Designing an antibody Fv against 4-oxalocrotonate tautomerase

The target is 4-oxalocrotonate tautomerase from Symbiobacterium: MHRERSDRPMPFVTVDHFAGVDPQVRRLLQQRVAQVVVETLGAPPENVRVFTRAFSPEDAYRGDGDAAAALPMIRVELMSGRPLELKRRLMVALARTVAETLEVDVAQIRTVMYENEPYHFCFGETPR

The starting Fv, numbered sequentially along each chain: VH: EVQLVESGGGLMRPGGSLKLSCAASGFDLSKYSMSWVRQTPEKRLEWVANIRRIGGIARYADTEKGRFTISRDNAKNTLYLQLSSLKIEDTAMYYCVRPKSPKNPKYYWGQGTSVTVSS VL: DIKMTQSPSSMYASLGERVTFTCKASQDIMKQLSWFQQRPGKSPKTLIYRASKLIDGVPSRFSGSGSGQDYSLTISSLEYEDMGVYFCLQNFKMPSTFGGGTKLELK

The two are predicted to dock like this:
Amino acid sequence: MHRERSDRPMPFVTVDHFAGVDPQVRRLLQQRVAQVVVETLGAPPENVRVFTRAFSPEDAYRGDGDAAAALPMIRVELMSGRPLELKRRLMVALARTVAETLEVDVAQIRTVMYENEPYHFCFGETPR
Amino acid sequence: EVQLVESGGGLMRPGGSLKLSCAASGFDLSKYSMSWVRQTPEKRLEWVANIRRIGGIARYADTEKGRFTISRDNAKNTLYLQLSSLKIEDTAMYYCVRPKSPKNPKYYWGQGTSVTVSS
Amino acid sequence: DIKMTQSPSSMYASLGERVTFTCKASQDIMKQLSWFQQRPGKSPKTLIYRASKLIDGVPSRFSGSGSGQDYSLTISSLEYEDMGVYFCLQNFKMPSTFGGGTKLELK
Repeated sequence: MHRERSDRPMPFVTVDHFAGVDPQVRRLLQQRVAQVVVETLGAPPENVRVFTRAFSPEDAYRGDGDAAAALPMIRVELMSGRPLELKRRLMVALARTVAETLEVDVAQIRTVMYENEPYHFCFGETPR
Repeated sequence: EVQLVESGGGLMRPGGSLKLSCAASGFDLSKYSMSWVRQTPEKRLEWVANIRRIGGIARYADTEKGRFTISRDNAKNTLYLQLSSLKIEDTAMYYCVRPKSPKNPKYYWGQGTSVTVSS
Repeated sequence: DIKMTQSPSSMYASLGERVTFTCKASQDIMKQLSWFQQRPGKSPKTLIYRASKLIDGVPSRFSGSGSGQDYSLTISSLEYEDMGVYFCLQNFKMPSTFGGGTKLELK
């Protein structure tokens, strides 16, 4: 597995989930998600950021009224240019990891990838 | 067939310690979150402890905090509950439970093991 | 913790009677509720999950309904083997919590 250069725009992963997840489980989720990104992409660990966001039951809805099925939702932001097969492996691995850690059915998880050009990133005060 | 068989219950004095065991068969214990649930003499059901499949994170009822320890030995396919500093209020039938999972909504219960704490 | 309140605490009913038990949660549990039957001298067994879905092998005379904070279990025509205690359990938020039970006795 090749490490990416540290100046390359970093992968960000956000996991939206319902409130009530124990803090220890949330931390484990963040760590396992970061590990999947590092292992799959070869990204330097310091470039990977993982966020979890908790939603009250009244703050999420699926259009058919099955609100419990509205989450988890995974959002991945990374620089464009990686092979499609690699991106698909990443999304599948993230969904499995989130499902196992949160003890939810992987079939209800939705994962969306957002790709950006390198010049759409800014490292502190330094545009890339 | 999923089976759960508890053992190790008995009569204890307050302040004593006891280790409950739950022998699992018909499934690999390491692949499931597991719980202990007790039923008081008044027939109320109370969740006591849970150990998660991933990460082995344990959670305990607030009333049992610091006195009980849930653990498992995957090589023996066995779940444990270490009871310490026993109180009269801990008198109950203790059940080993495999809770529902995302793909299986059924809860699996053992027959229970009785713990009586009296002076 | 989410408090689950069952009512009635006990009831008497005749064979063939329609009976309904209720379970109220202290907050919205998004239908993450299971019903259990405990026959005398036996361990609890699951009847219903996700408020309204029957576990395989459970007789169709059992049904569950509800949403939000309010749930119910109905036996459409009581049979002798239905005697026992019925518990609800929320599995929305840890720790999972049980209702206090409804004891069903035959007249």

All structures and outcomes here are computed predictions, not laboratory measurements.

Step 1. What happens when heavy-chain Ile54Leu and Arg59Tyr are made together in CDR-H2?

Result: Predicted binding is greatly reduced, and the starting design remains the incumbent, the best so far. Ile54 lies against target Arg32 and Glu100, while Arg59 forms a salt bridge with target Asp22. Leucine moves the side-chain branch and tyrosine removes the charge. Either could matter, but the variant has no reliable pose to inspect.

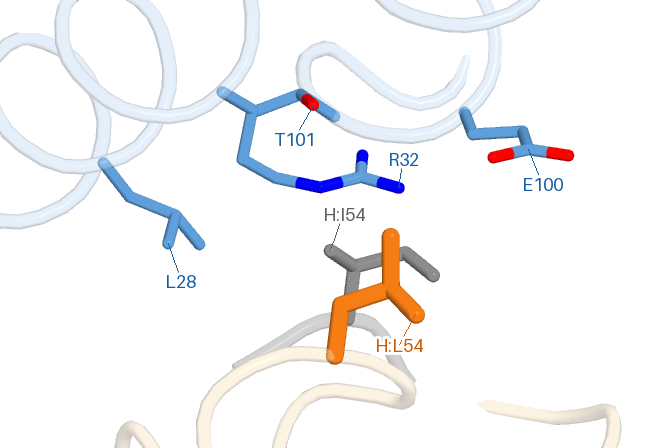
Heavy-chain Ile54Leu near target Leu28, Arg32, Glu100 and Thr101, with the old side chain gray, the new one orange and target residues blue. Only one of the repeated predictions is pictured each time, with dashes for its possible hydrogen bonds; the discussion ignores those that don't recur across predictions.

Step 2. How does the design fare with heavy-chain Arg52Met in CDR-H2 and Pro102Leu in CDR-H3?

Result: It ranks far worse and is discarded. Arg52 contacts target Val25 and Glu103 and hydrogen-bonds to the backbone of target Thr101. Pro102 rests on the target's Glu103–Asp105 loop. Methionine cannot donate that hydrogen bond, and leucine lacks proline's rigidity, but the new placement is too uncertain to show what is lost.

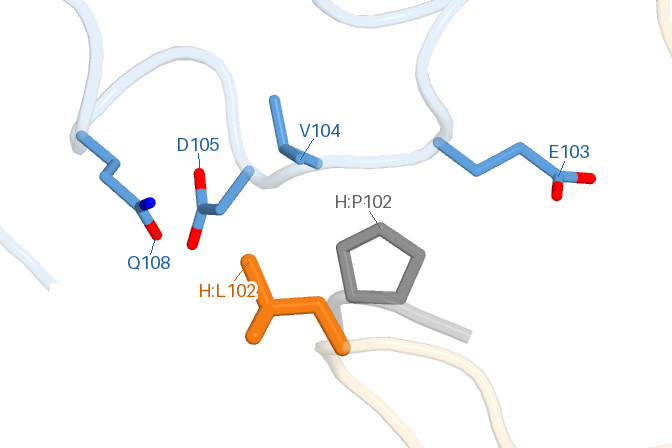
Heavy-chain Pro102Leu beside target Glu103, Val104 and Asp105.

Step 3. What is the effect of heavy-chain Lys103Asn in CDR-H3?

Result: Predicted binding is essentially unchanged, so the incumbent stays. Lysine forms a salt bridge with target Asp105, which the shorter, neutral asparagine only grazes. The bridge apparently contributes little, as often happens when water competes for a charged pair.

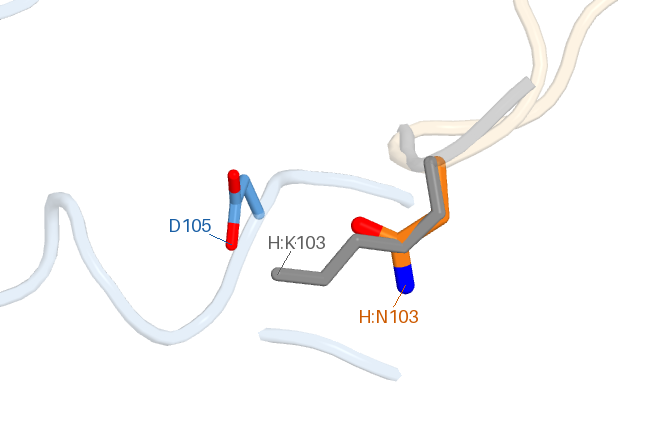
Heavy-chain Lys103Asn beside target Asp105.

Step 4. How does heavy-chain Arg53Lys in CDR-H2 compare with the incumbent?

Result: It is a predicted loss, and arginine stays. Both side chains are positive, and both make only glancing contact with target Glu100 and Glu103, so the contacts do not explain the difference.

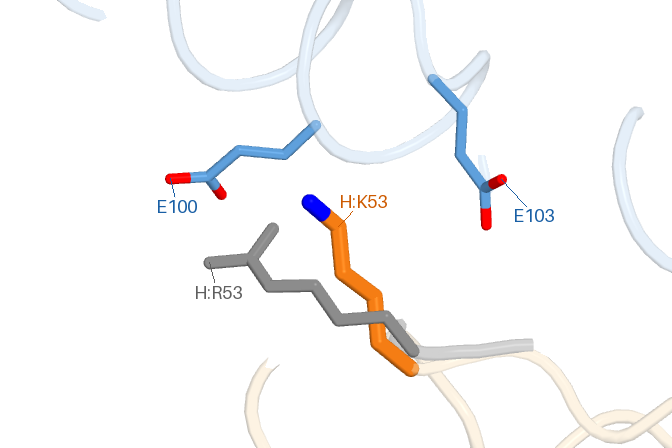
Heavy-chain Arg53Lys near target Glu100 and Glu103.

Step 5. What follows from light-chain Asp28Asn in CDR-L1 together with Phe92Gln in CDR-L3?

Result: Predicted binding is improved, and this design becomes the incumbent. Asp28 has no lasting contact with the target, whereas Asn28 sits against target Pro57 and hydrogen-bonds to target Glu58. Replacing an acid with an amide plausibly removes repulsion from that glutamate while supplying a donor. Position 92 gives up phenylalanine's contact with Pro57, and its glutamine just brushes target Phe18 and Ala19. The gain belongs to the pair, since neither change is made alone.

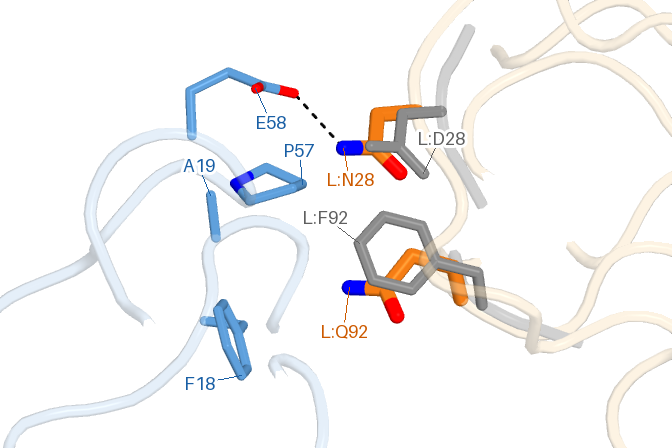
Light-chain Asp28Asn and Phe92Gln with target Phe18, Ala19, Pro57 and Glu58.

Step 6. What comes of combining heavy-chain Ile54Leu and Ile57Tyr in CDR-H2?

Result: The pair is predicted to destabilize the complex severely and is dropped. In the incumbent, Ile54 meets target Arg32 and Glu100, and Ile57 covers Gln24, Val25 and Leu28 on a target helix. Tyrosine may be too bulky there, though no dependable pose emerges. Ile54Leu is shared with step 1, which makes it suspect without isolating it.

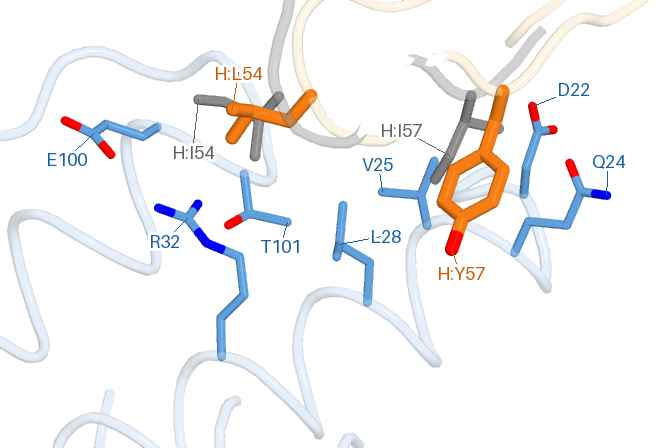
Heavy-chain Ile54Leu and Ile57Tyr with target Gln24, Val25, Leu28, Arg32 and Glu100.

Step 7. What does heavy-chain Arg52Lys do?

Result: The variant is predicted to bind worse, so Arg52 is retained. In the incumbent, this arginine also forms a salt bridge with target Glu103. Lysine keeps that bridge and the contact with target Val25, but loses the packing against Glu103 and the hydrogen bond to the target Thr101 backbone. Charge alone seems insufficient: arginine's broad, flat tip can engage several partners at once.

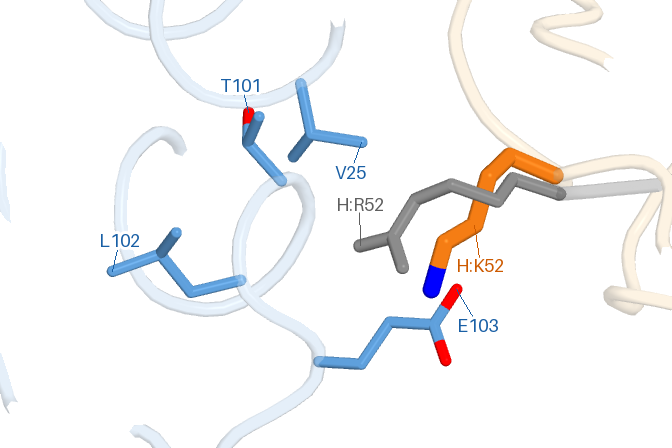
Heavy-chain Arg52Lys among target Val25, Thr101, Leu102 and Glu103.

Step 8. How does light-chain Gln32Tyr in CDR-L1 affect the complex?

Result: It brings a large predicted loss and is set aside. Glutamine lightly touches target Ala68, and tyrosine presses more fully against it. That added contact does not account for the loss. The ring may be awkward to accommodate, but that is conjecture.

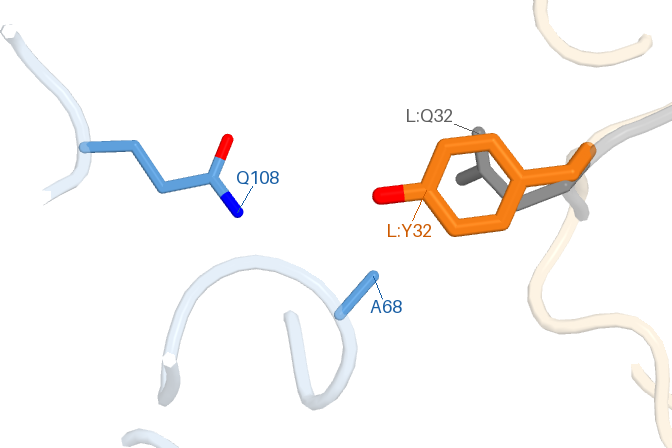
Light-chain Gln32Tyr with target Ala68 and Gln108.

Step 9. What happens with heavy-chain Pro102Ser?

Result: Predicted binding is reduced, and proline stays. Serine still meets target Val104 and Asp105 but no longer lies against target Glu103. The neighboring heavy-chain Lys103 also loses its salt bridge to Asp105, although step 3 suggests this costs little. More likely, proline's ring supplies useful contact surface and holds CDR-H3 in shape.

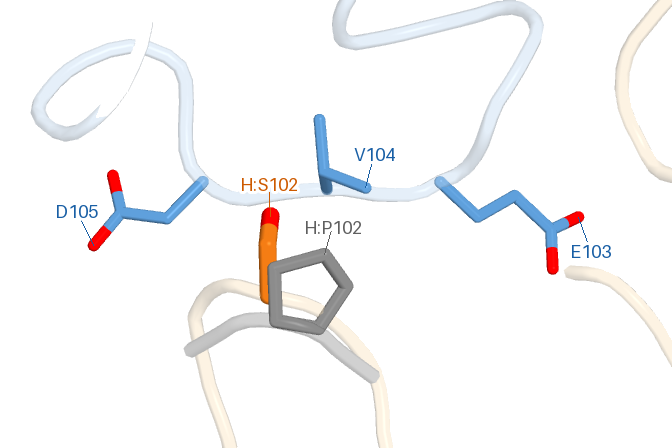
Heavy-chain Pro102Ser beside target Glu103, Val104 and Asp105.

Step 10. How does the design respond to heavy-chain Lys103Gly?

Result: It ranks about level with the incumbent, which is kept. Glycine gives up the salt bridge to target Asp105 and makes no persistent contact in its place. Together with step 3, this suggests that the lysine side chain is dispensable.

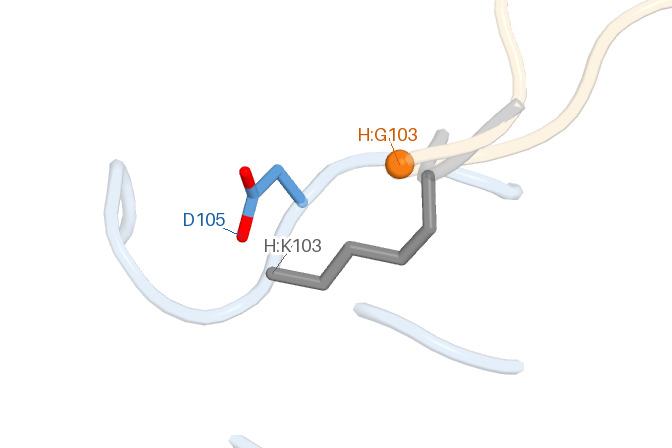
Heavy-chain Lys103Gly beside target Asp105.

Step 11. What is the outcome of heavy-chain Arg52Gly with Ala58Gly, both in CDR-H2?

Result: The design ranks far worse and is not carried forward. Glycine removes the side chain that engages target Val25, Thr101 and Glu103, while Ala58 only skims target Gln24. Losing arginine is the likelier cause, given step 7, but two glycines could also loosen the loop. The variant cannot be placed with confidence, and the two effects remain inseparable.

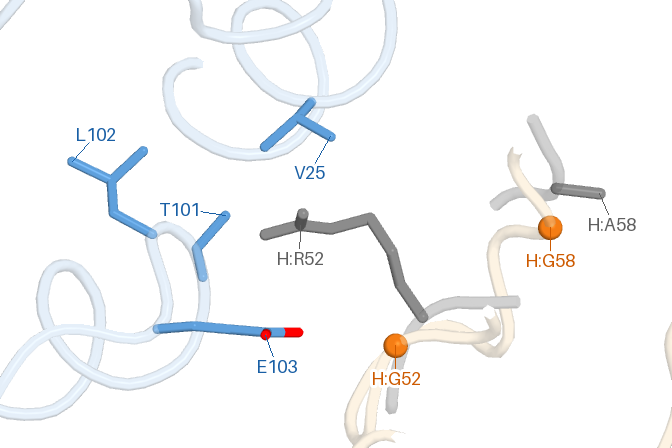
Heavy-chain Arg52Gly and Ala58Gly, with target Val25, Thr101, Leu102 and Glu103 drawn.

Step 12. What does light-chain Lys93Gln in CDR-L3 do?

Result: It is predicted to stabilize the complex and joins the step 5 changes in a new incumbent. Lysine has only marginal contact with target Gly20 in the preceding incumbent, whereas glutamine settles against it. Glycine leaves the target loop's backbone exposed, and a neutral amide may lie there more readily than a charged group that must stay hydrated.

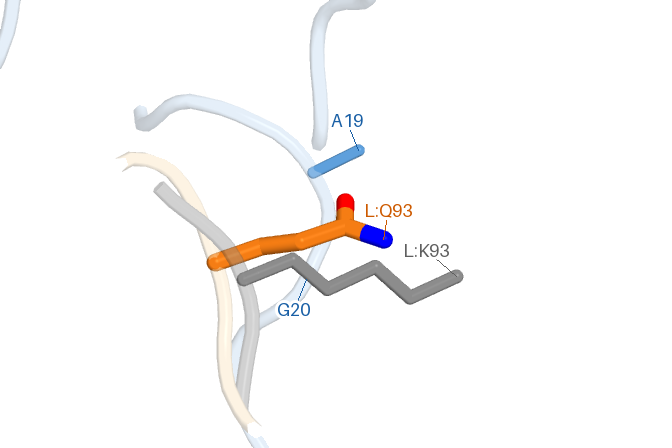
Light-chain Lys93Gln beside target Ala19 and Gly20.

Step 13. How do heavy-chain Arg52Pro and light-chain Gln32Leu fare together?

Result: Predicted binding is sharply reduced, and neither is kept. Proline scarcely reaches target Glu103 and loses arginine's salt bridge, backbone hydrogen bond and contact with target Val25. Light-chain position 32, by now well seated against target Ala68, keeps that contact as leucine.

Other contacts shift too. Heavy-chain Ile54, Ile57 and Pro102 lose their packing against target Arg32, Val25 and Glu103, respectively. New hydrogen bonds link the heavy-chain Gly55 backbone to target Arg32 and light-chain Gln92 to the target Ala19 backbone, evidently without compensating. The pattern points toward Arg52Pro, though Gln32Leu may contribute.

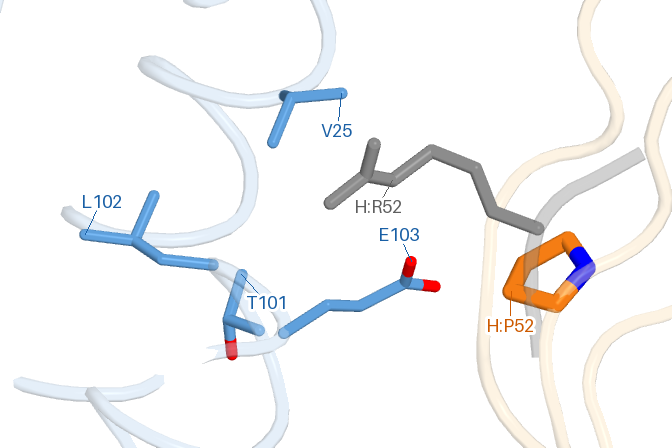
Heavy-chain Arg52Pro among target Val25, Thr101, Leu102 and Glu103.

Step 14. What is the effect of heavy-chain Ile54Trp with Lys103Phe?

Result: This is a large predicted loss, leaving the incumbent in place. Ile54 fits against target Arg32 and Glu100, while Lys103 by now hardly touches target Asp105. Tryptophan may crowd the isoleucine's site, but there is no trustworthy pose to confirm it. Nor does tolerance of asparagine and glycine at heavy-chain 103 establish that phenylalanine is harmless.

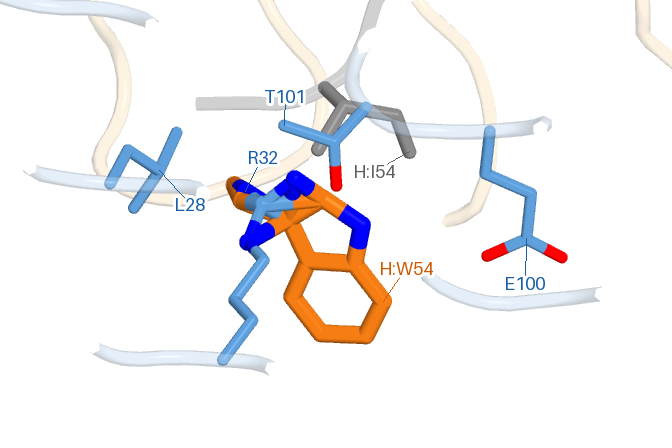
Heavy-chain Ile54Trp near target Leu28, Arg32, Glu100 and Thr101.

Step 15. What happens with light-chain Asn28Gly?

Result: The variant is predicted to bind worse, so asparagine stays. Glycine loses the hydrogen bond to target Glu58 and retains only a faint contact with target Pro57. This supports a useful role for the asparagine side chain, without revealing how much Phe92Gln contributes in step 5.

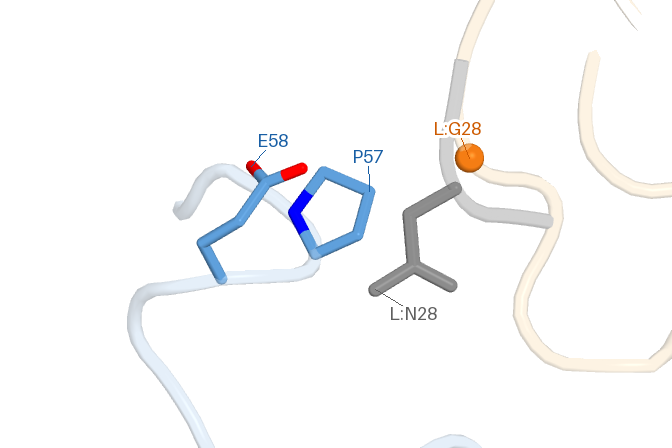
Light-chain Asn28Gly beside target Pro57 and Glu58.

The best design overall is the incumbent from step 12, carrying light-chain Asp28Asn, Phe92Gln and Lys93Gln with the original heavy chain. It ranks far better than the start, although its predicted interface is only moderately confident.

Its sequence is: VH: EVQLVESGGGLMRPGGSLKLSCAASGFDLSKYSMSWVRQTPEKRLEWVANIRRIGGIARYADTEKGRFTISRDNAKNTLYLQLSSLKIEDTAMYYCVRPKSPKNPKYYWGQGTSVTVSS VL: DIKMTQSPSSMYASLGERVTFTCKASQNIMKQLSWFQQRPGKSPKTLIYRASKLIDGVPSRFSGSGSGQDYSLTISSLEYEDMGVYFCLQNQQMPSTFGGGTKLELK

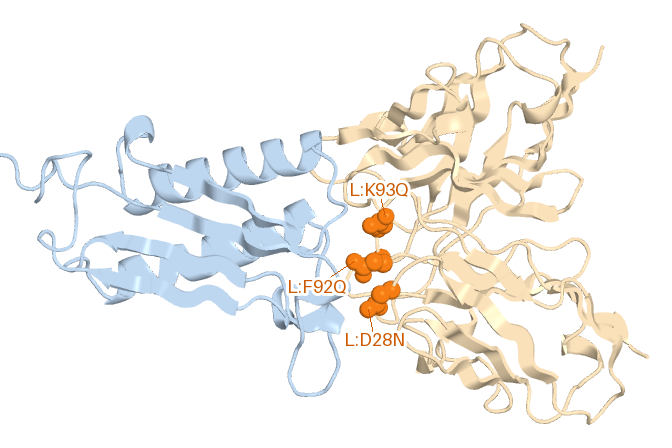
The final complex, with the target pale blue, the binder pale orange and the side chains that differ from the start as orange spheres.

On the heavy chain, the predictions favor arginine at 52, where one side chain engages target Val25, the Thr101 backbone and Glu103, and proline at 102 against the target's Glu103–Asp105 loop. Arginine is also preferred to lysine at 53. Heavy-chain Ile54 and Ile57 supply compact hydrophobic surfaces against the target helices, and Arg59 pairs with target Asp22. These three are worth preserving, though they are only altered in paired changes. Heavy-chain Ser33 hydrogen-bonds to target Glu103 but is untested, while heavy-chain 103 can do without its charge.

On the light chain, the predictions favor neutral amides: asparagine at 28 beside target Pro57 and Glu58, glutamine at 93 against target Gly20, and glutamine at 32 against target Ala68. Gln92 accompanies a predicted gain, but its own value is unknown. The untested light-chain Met30 covers target Phe18, Pro57, Ala67 and Ala68.

The predictions argue against replacing heavy-chain Arg52, even with lysine, swapping heavy-chain Pro102 for serine, or trimming light-chain Asn28 to glycine. They also advise caution with new aromatic rings: every variant that introduces one ranks far worse, although only light-chain Gln32Tyr shows this as a single change.